The target is a DUF3795 domain-containing protein from Bacillota: MKFSEELIAPCGMNCGVCIAYLREKNKCCGCLSLGTNKQAHCNKCSIKFCDEHNRSEFTYCYECHKFPCSRIRKLEKRYVENYHVSLIENSTSISKYGFSEFIMNESEKWKCKNCGEVLCIHRNICLNCKEETNI

The starting nanobody, numbered sequentially along its chain, is: EVQLQESGGGLVQAGGSLRLSCAASGRTSSIVPMGWFRQAPGKEREFVAEILIGSGDTYYADSVKGRFTISRDNAKNTVYLQMNSLKPEDTAVYYCAAITRRRPGLKYWGQGTQVTVSS

Modelled complex:
Amino acid sequence: MKFSEELIAPCGMNCGVCIAYLREKNKCCGCLSLGTNKQAHCNKCSIKFCDEHNRSEFTYCYECHKFPCSRIRKLEKRYVENYHVSLIENSTSISKYGFSEFIMNESEKWKCKNCGEVLCIHRNICLNCKEETNI
Amino acid sequence: EVQLQESGGGLVQAGGSLRLSCAASGRTSSIVPMGWFRQAPGKEREFVAEILIGSGDTYYADSVKGRFTISRDNAKNTVYLQMNSLKPEDTAVYYCAAITRRRPGLKYWGQGTQVTVSS
């Protein structure tokens, strides 16, 4: 399973491992897609809709002079505490090594060691084989 | 930053086919998805199909799966919606839409093209 650059949100989230993307019904097609099957908070996301994108002509928050801003730090705290993943580390890795290396590392990181299917950031088990994950 | 121009709408009998085109101009290299919405009289605008310009991945509303195909010609900055097995329920104004990397929270819209499917 290969992730694409288009699945990486401005905040550093890899949408390819989001439960809304991985589910079979009412599937979200990514943060930057046109489709309307997104979680409610994604439709009102203060990071995606931040005016700094227009002012400074950047896509990703790591390109912003304020990074990591208060909005990013608030989201970071929630993801570290609830899912043990740092979106700031994602963004830093992309900034330092580029998307190709980041995506290659993500493909290995989110691969289930038991069955090889894509793991979900929002769950403690593989959605396919049900083995407990330890990311 | 991006302008979208639809073409190819018209009147067609049920069971027939029609192909819509959407040409993008401006800062087209920043486009992430292009796609189609439609709006029938008295109804809300609804998603029809999209294609991610980089990967070529496509997504369809359930009501059009198997009948509509979205495709791209990146050299022409154009996407196409091939509509087969058309039904009177497909009658609507079809709008091209896009999102760019620079303004990820904003959809760009075309002016729309009328598709009318007669029984």

Every structure and outcome here is a computed view of the interface, and none has been measured in a lab.

Computed for E50Y/Y59R in trial 1: much weaker binding than the starting design. The binder's E50, in CDR2, lies against target S33 and L34 and hydrogen bonds to the backbone of target L34 and G35, while its Y59 rests on target C29. The variant cannot be placed reliably. A tyrosine may be too bulky at 50, but either substitution could be responsible.

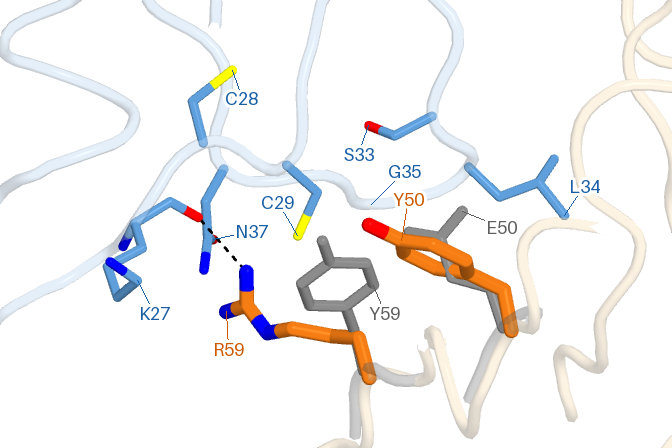
E50Y/Y59R beside target C29, S33, L34 and G35, with old side chains gray, new ones orange and target residues blue. Dashes in these pictures mark polar contacts in a single prediction; the discussion ignores those that don't recur across predictions.

In trial 2, R27A/Y59D/G105R probably impairs binding severely. Alanine removes the salt bridge from CDR1 to target E57, while D59 keeps the contact with target C29. In CDR3, R105 reaches target F49 and N54 and pairs with target D51, but its neighbours R103 and P104 lose their packing against target N54 and P10. The new contacts apparently do not cover the losses.

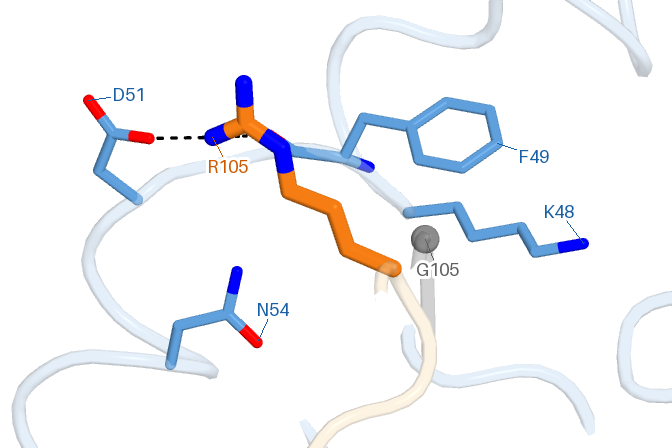
G105R with target K48, F49, D51 and N54.

For E50F/R103P, trial 3, predicted binding is far lower. Phenylalanine cannot make the glutamate's hydrogen bonds to the target backbone, and proline removes the arginine that met target N54 while constraining CDR3. No dependable complex emerges, so these explanations rest on the old contacts alone.

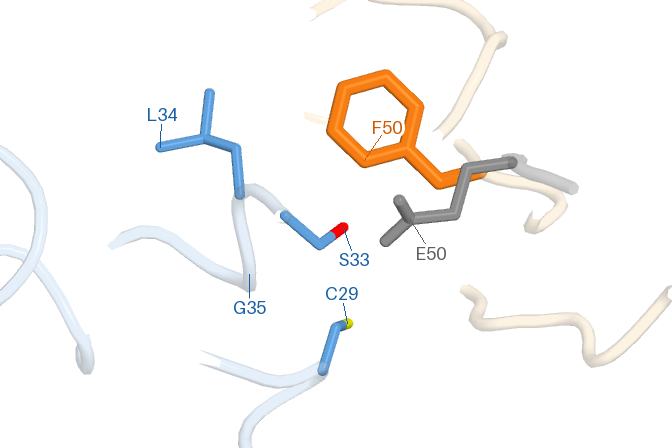
E50F next to target C29, S33, L34 and G35.

Per the model, binding after E50F/G54N/R101A in trial 4 moves sharply downward. The binder's G54 and R101 had used their backbones to hydrogen bond to target E6 and T59, something the replacements could in principle still do. The arrangement is again uncertain, and the recurring ring at 50 is a natural suspect.

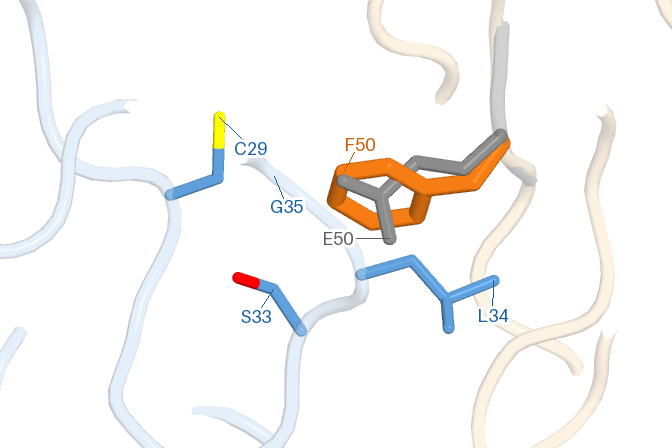
E50F and the target's C29 and S33 to G35 stretch.

Upon L52R/R101K, trial 5, the complex is predicted to form about as readily as before. R52 keeps the leucine's contact with target E6, adds target S33 and hydrogen bonds to the backbone of target E6 and C29. K101 retains a backbone hydrogen bond to target T59 but loses the packing there, and the binder's R27 gives up its salt bridge. Gains and losses may cancel, and the starting sequence remains the working design.

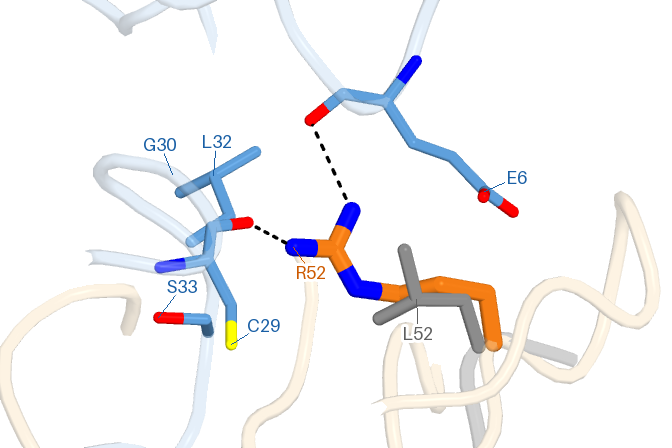
L52R among target E6, C29, L32 and S33.

Computed for E50Y/L52F/I99F in trial 6: much weaker binding. Three rings replace side chains that met target E6, S33 and L34, and the binder finds no well-defined position. Since its residues 50 and 99 both contacted target L34, crowding around that leucine is plausible. The trial says little about F52 individually.

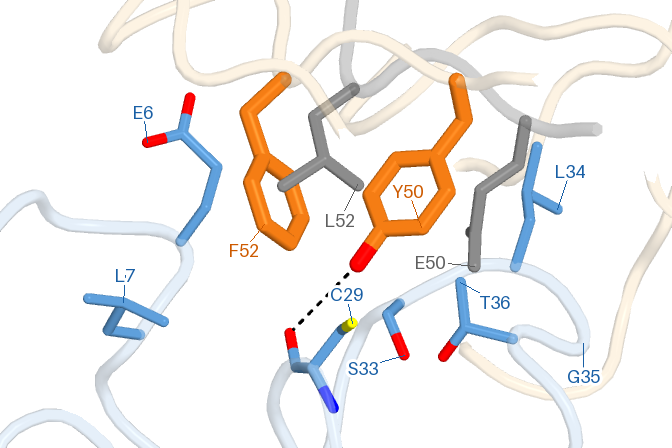
E50Y/L52F near target E6, C29, S33 and L34.

P33W/E50F, trial 7, probably weakens binding a great deal. The binder's P33, in CDR1, shares target S33 and L34 with E50, so both substitutions put bulk against the same loop, and the resulting geometry is unreliable. Every design with an aromatic residue at 50 has fared badly, though always with other substitutions alongside.

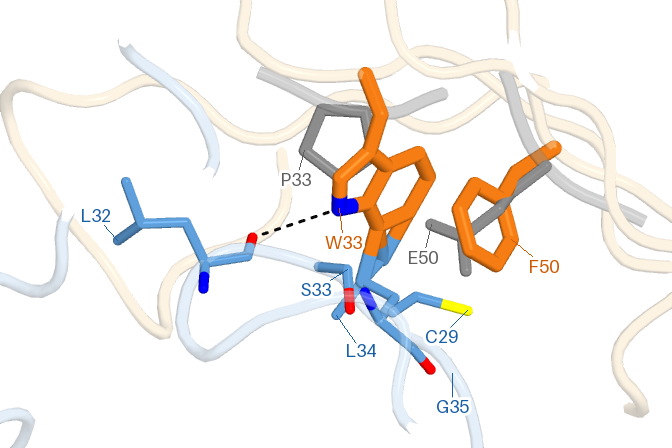
P33W/E50F by target L32, S33, L34 and G35.

For P104V/G105S in trial 8, predicted binding is higher. In CDR3, V104 keeps the proline's contact with target H53 and exchanges target P10 for L32 and T59. Where glycine only grazed the surface, S105 sits against target F49 and hydrogen bonds to target N54, and packing against that asparagine passes from the binder's R103 to L106. These modest side chains seem to seat the loop better, and both enter the working design.

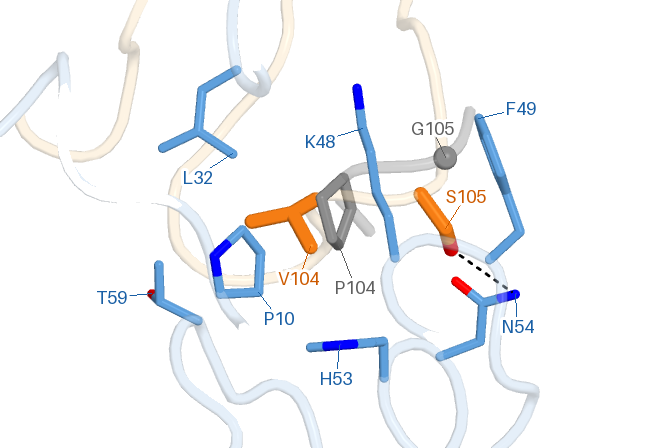
P104V/G105S with target P10, L32, F49, H53, N54 and T59.

Per the model, binding after E50D/S105V in trial 9 falls below that of the new working design. The shorter D50 hydrogen bonds to target S33 and L34 but no longer to target G35. V105 touches target F49, H53 and N54, yet has no hydroxyl to offer the asparagine. The binder's S55 also loses a hydrogen bond to target E6, so the cost may be spread over several polar contacts.

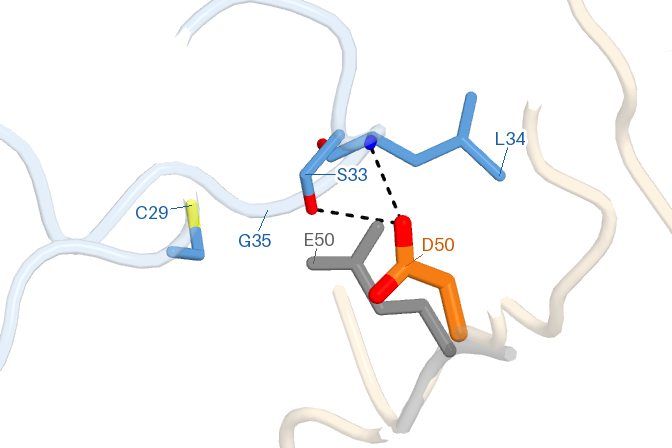
E50D beside target S33, L34 and G35.

Upon M34I/L52F/G54K, trial 10, the complex is expected to form more readily. F52 spreads from target E6 onto L32 and S33. K54 preserves the backbone hydrogen bond to target E6 and adds a salt bridge to target E5, a sensible match for this acidic helix. The binder's residue 34 hardly meets the target in either form, and its E50 trades a hydrogen bond to target G35 for one to S33. The CDR2 pair offers the likelier explanation, but all three substitutions arrive together and are carried forward.

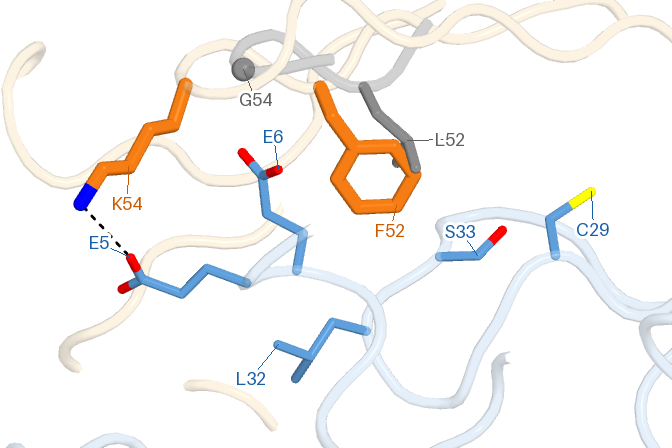
L52F/G54K against target E5, E6, L32 and S33.

Computed for V32I/E50G in trial 11: tighter binding. In CDR1, I32 keeps the valine's contact with target L32 and also reaches target E6. G50 surrenders all the glutamate's steady contacts, but the binder's I53 gains a backbone hydrogen bond to target E6, K54 packs against that same residue, and Y59 meets target S33. Removing the side chain may let CDR2 settle closer, which would fit the trouble with rings at 50, although I32 could account for the gain too. Both join the working design.

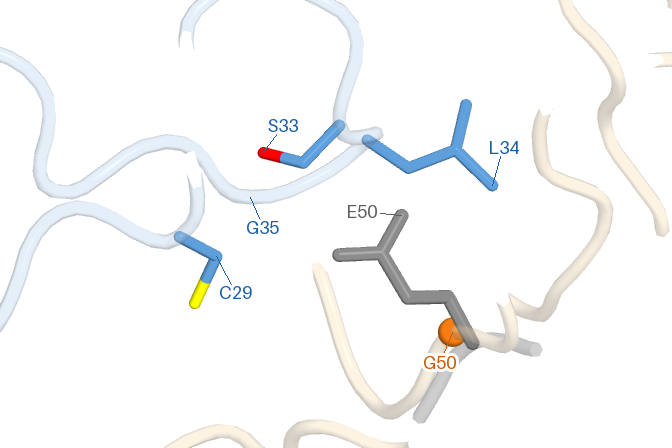
E50G facing target C29, S33, L34 and G35.

In trial 12, I32L/G35S/S105T probably impairs binding. The binder's L32 only brushes the target where isoleucine had packed. Its S35 gains a hydrogen bond to the backbone of target L34, but P33 and framework F47 lose their hold on that leucine. T105 keeps the serine's interactions and adds target K48, so the visible losses lie mainly around CDR1.

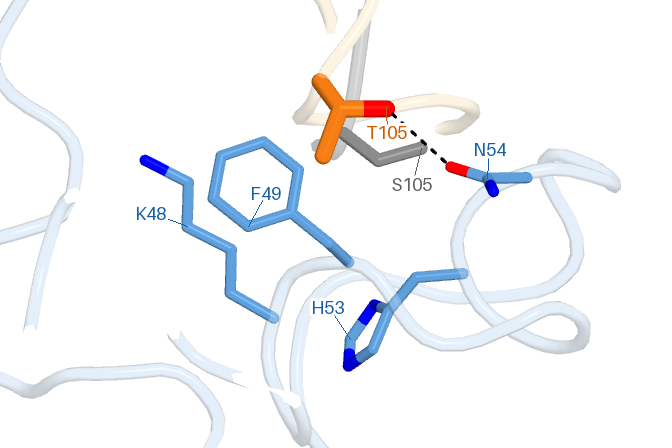
S105T with target K48, F49, H53 and N54.

For R101K/S105G, trial 13, predicted binding is roughly steady. K101 still hydrogen bonds to target T59 through its backbone. G105 loses the serine's packing on target F49 and its bond to target N54, while the binder's R103 returns to lie against that asparagine. Serine thus looks dispensable here, hinting that valine mattered more in trial 8. The working design is unchanged.

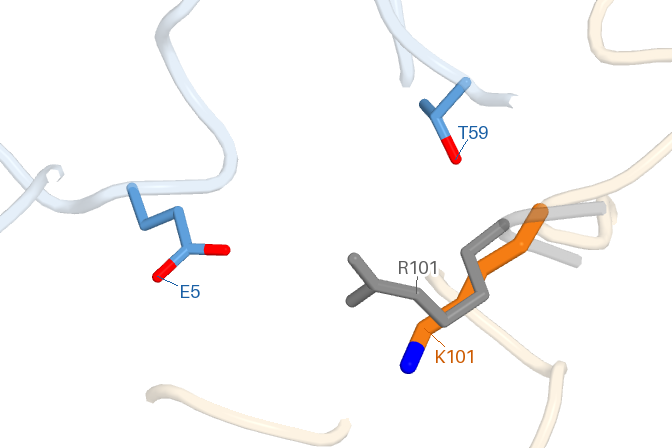
R101K near target E5 and T59.

Per the model, P33T/F52V in trial 14 moves binding downward. T33 retains the proline's contacts with target S33 and L34, whereas V52 reaches only target E6, leaving L32 and S33. The binder's I32, I53 and K54 also shed contacts, which suggests that a large side chain at 52 supports the surrounding patch.

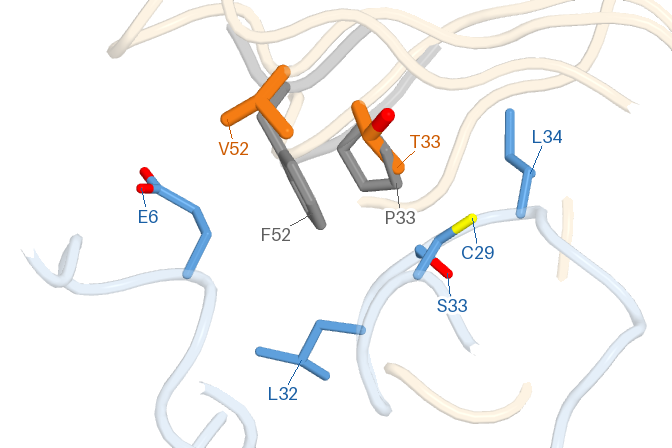
P33T/F52V alongside target E6, L32, S33 and L34.

Upon S105R/L106F, trial 15, the modelled complex forms less readily. R105 gives up the serine's hydrogen bond to target N54 but bonds to the backbone of target F49 and C50 and makes a salt bridge with target D51. F106 meets target N54, where the leucine had no lasting contact. The interface looks richer, so the contacts do not explain the decline.

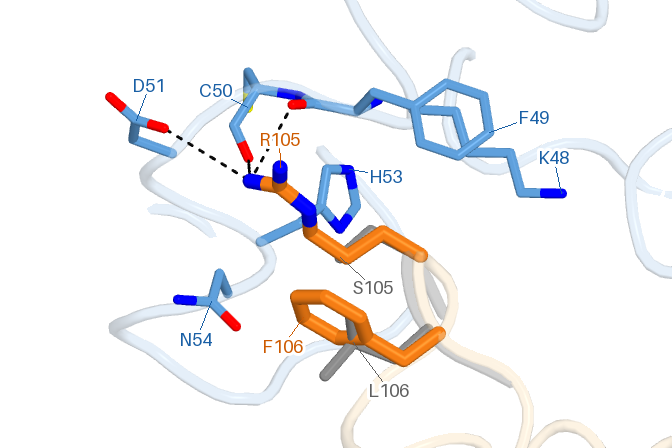
S105R/L106F among target F49, C50, D51 and N54.

Computed for G35R/K54N in trial 16: much weaker binding. The binder adopts a different position, with R35 meeting target E101 and N105 and its N54 lying against target K113. The lysine's salt bridge to target E5 is gone. Since the binder's G35 sat just beside target L34, an arginine there may not fit the original arrangement.

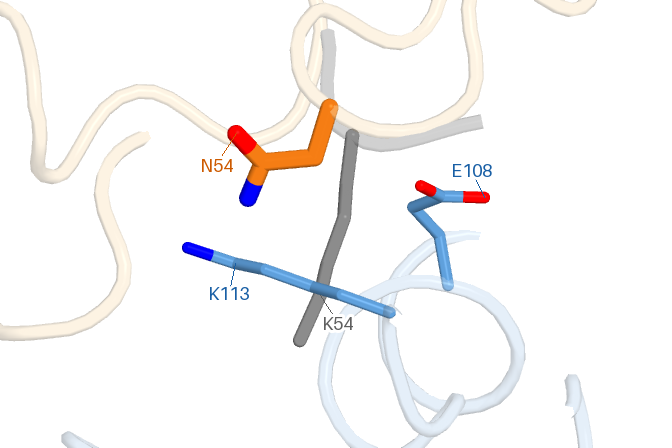
K54N with target E108 and K113, the old binder superimposed on the new pose.

I34V/S55R/R101N, trial 17, probably impairs binding greatly. S55 had hydrogen bonded to target E6 through both backbone and hydroxyl, and R55 instead lies against target S4. N101 loses the backbone bonds to target T59. The binder's V34 now contacts target L34 and its R102 bonds to the backbone of target F58, but these seem poor compensation for loosening both CDR2 and CDR3.

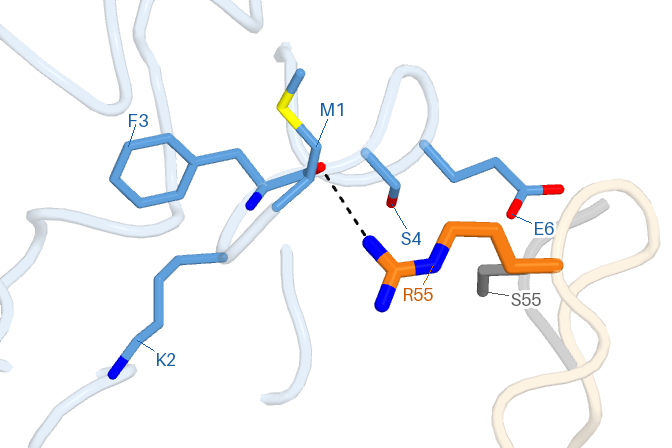
S55R by target F3, S4 and E6.

For F52Y/S105G/K107I in trial 18, predicted binding stays about level. Y52 keeps the ring's packing and adds hydrogen bonds to the backbone of target C29 and S33. I107 rests on target L34 as the lysine did, and G105 again gives up the serine's contacts while R103 packs against target N54. The combination is tolerated without clear benefit and is not carried forward.

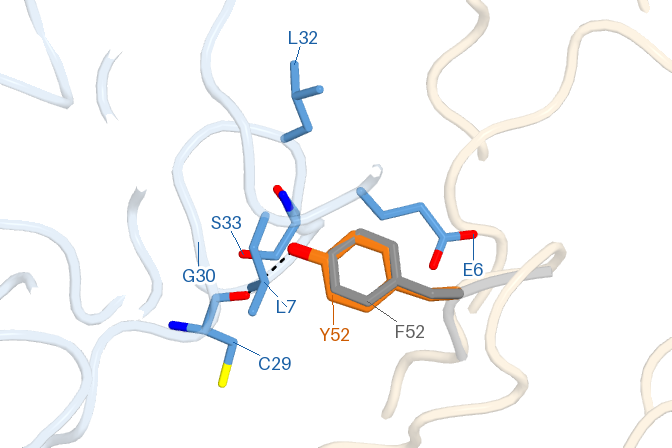
F52Y with target E6, C29, L32 and S33.

The best design is the one from trial 11, V32I/M34I/E50G/L52F/G54K/P104V/G105S, which has a confidently modelled interface and is predicted to bind far better than the start: EVQLQESGGGLVQAGGSLRLSCAASGRTSSIIPIGWFRQAPGKEREFVAGIFIKSGDTYYADSVKGRFTISRDNAKNTVYLQMNSLKPEDTAVYYCAAITRRRVSLKYWGQGTQVTVSS

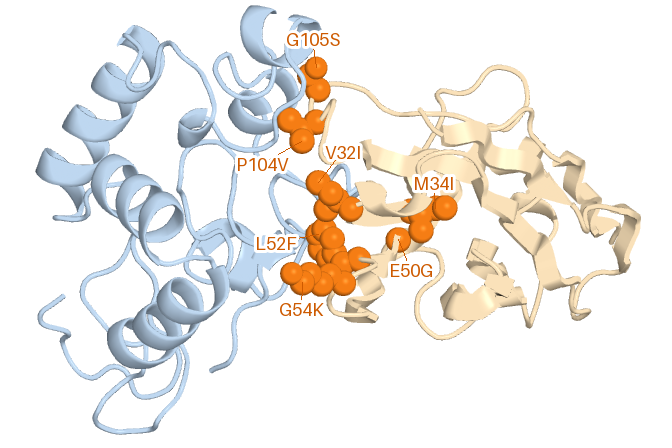
The whole final complex, with the target pale blue, the binder pale orange and side chains that differ from the start as orange spheres.

The predictions favor a binder that surrounds target L34 without crowding it, using P33, framework F37 and F47, Y59, I99 and K107. Position 50 does best as glycine, introduced together with isoleucine at 32, and every design with a ring at 50 or a side chain at 35 fares worse.

At the target's acidic E5 and E6, they favor backbone hydrogen bonds from binder residues 53 to 55, a positive lysine at 54 and a small hydroxyl at 55. Position 52 suits a side chain large enough to span target E6 and S33, such as phenylalanine or tyrosine, while valine appears too short.

In CDR3, they favor arginine or lysine at 101 with its backbone bonded to target T59, R102 paired with target E57, a compact hydrophobic valine at 104, and serine or glycine at 105. Larger residues at 105 appear only in poorer designs, even when they add contacts. Because the substitutions always come in groups, each of these preferences remains an inference.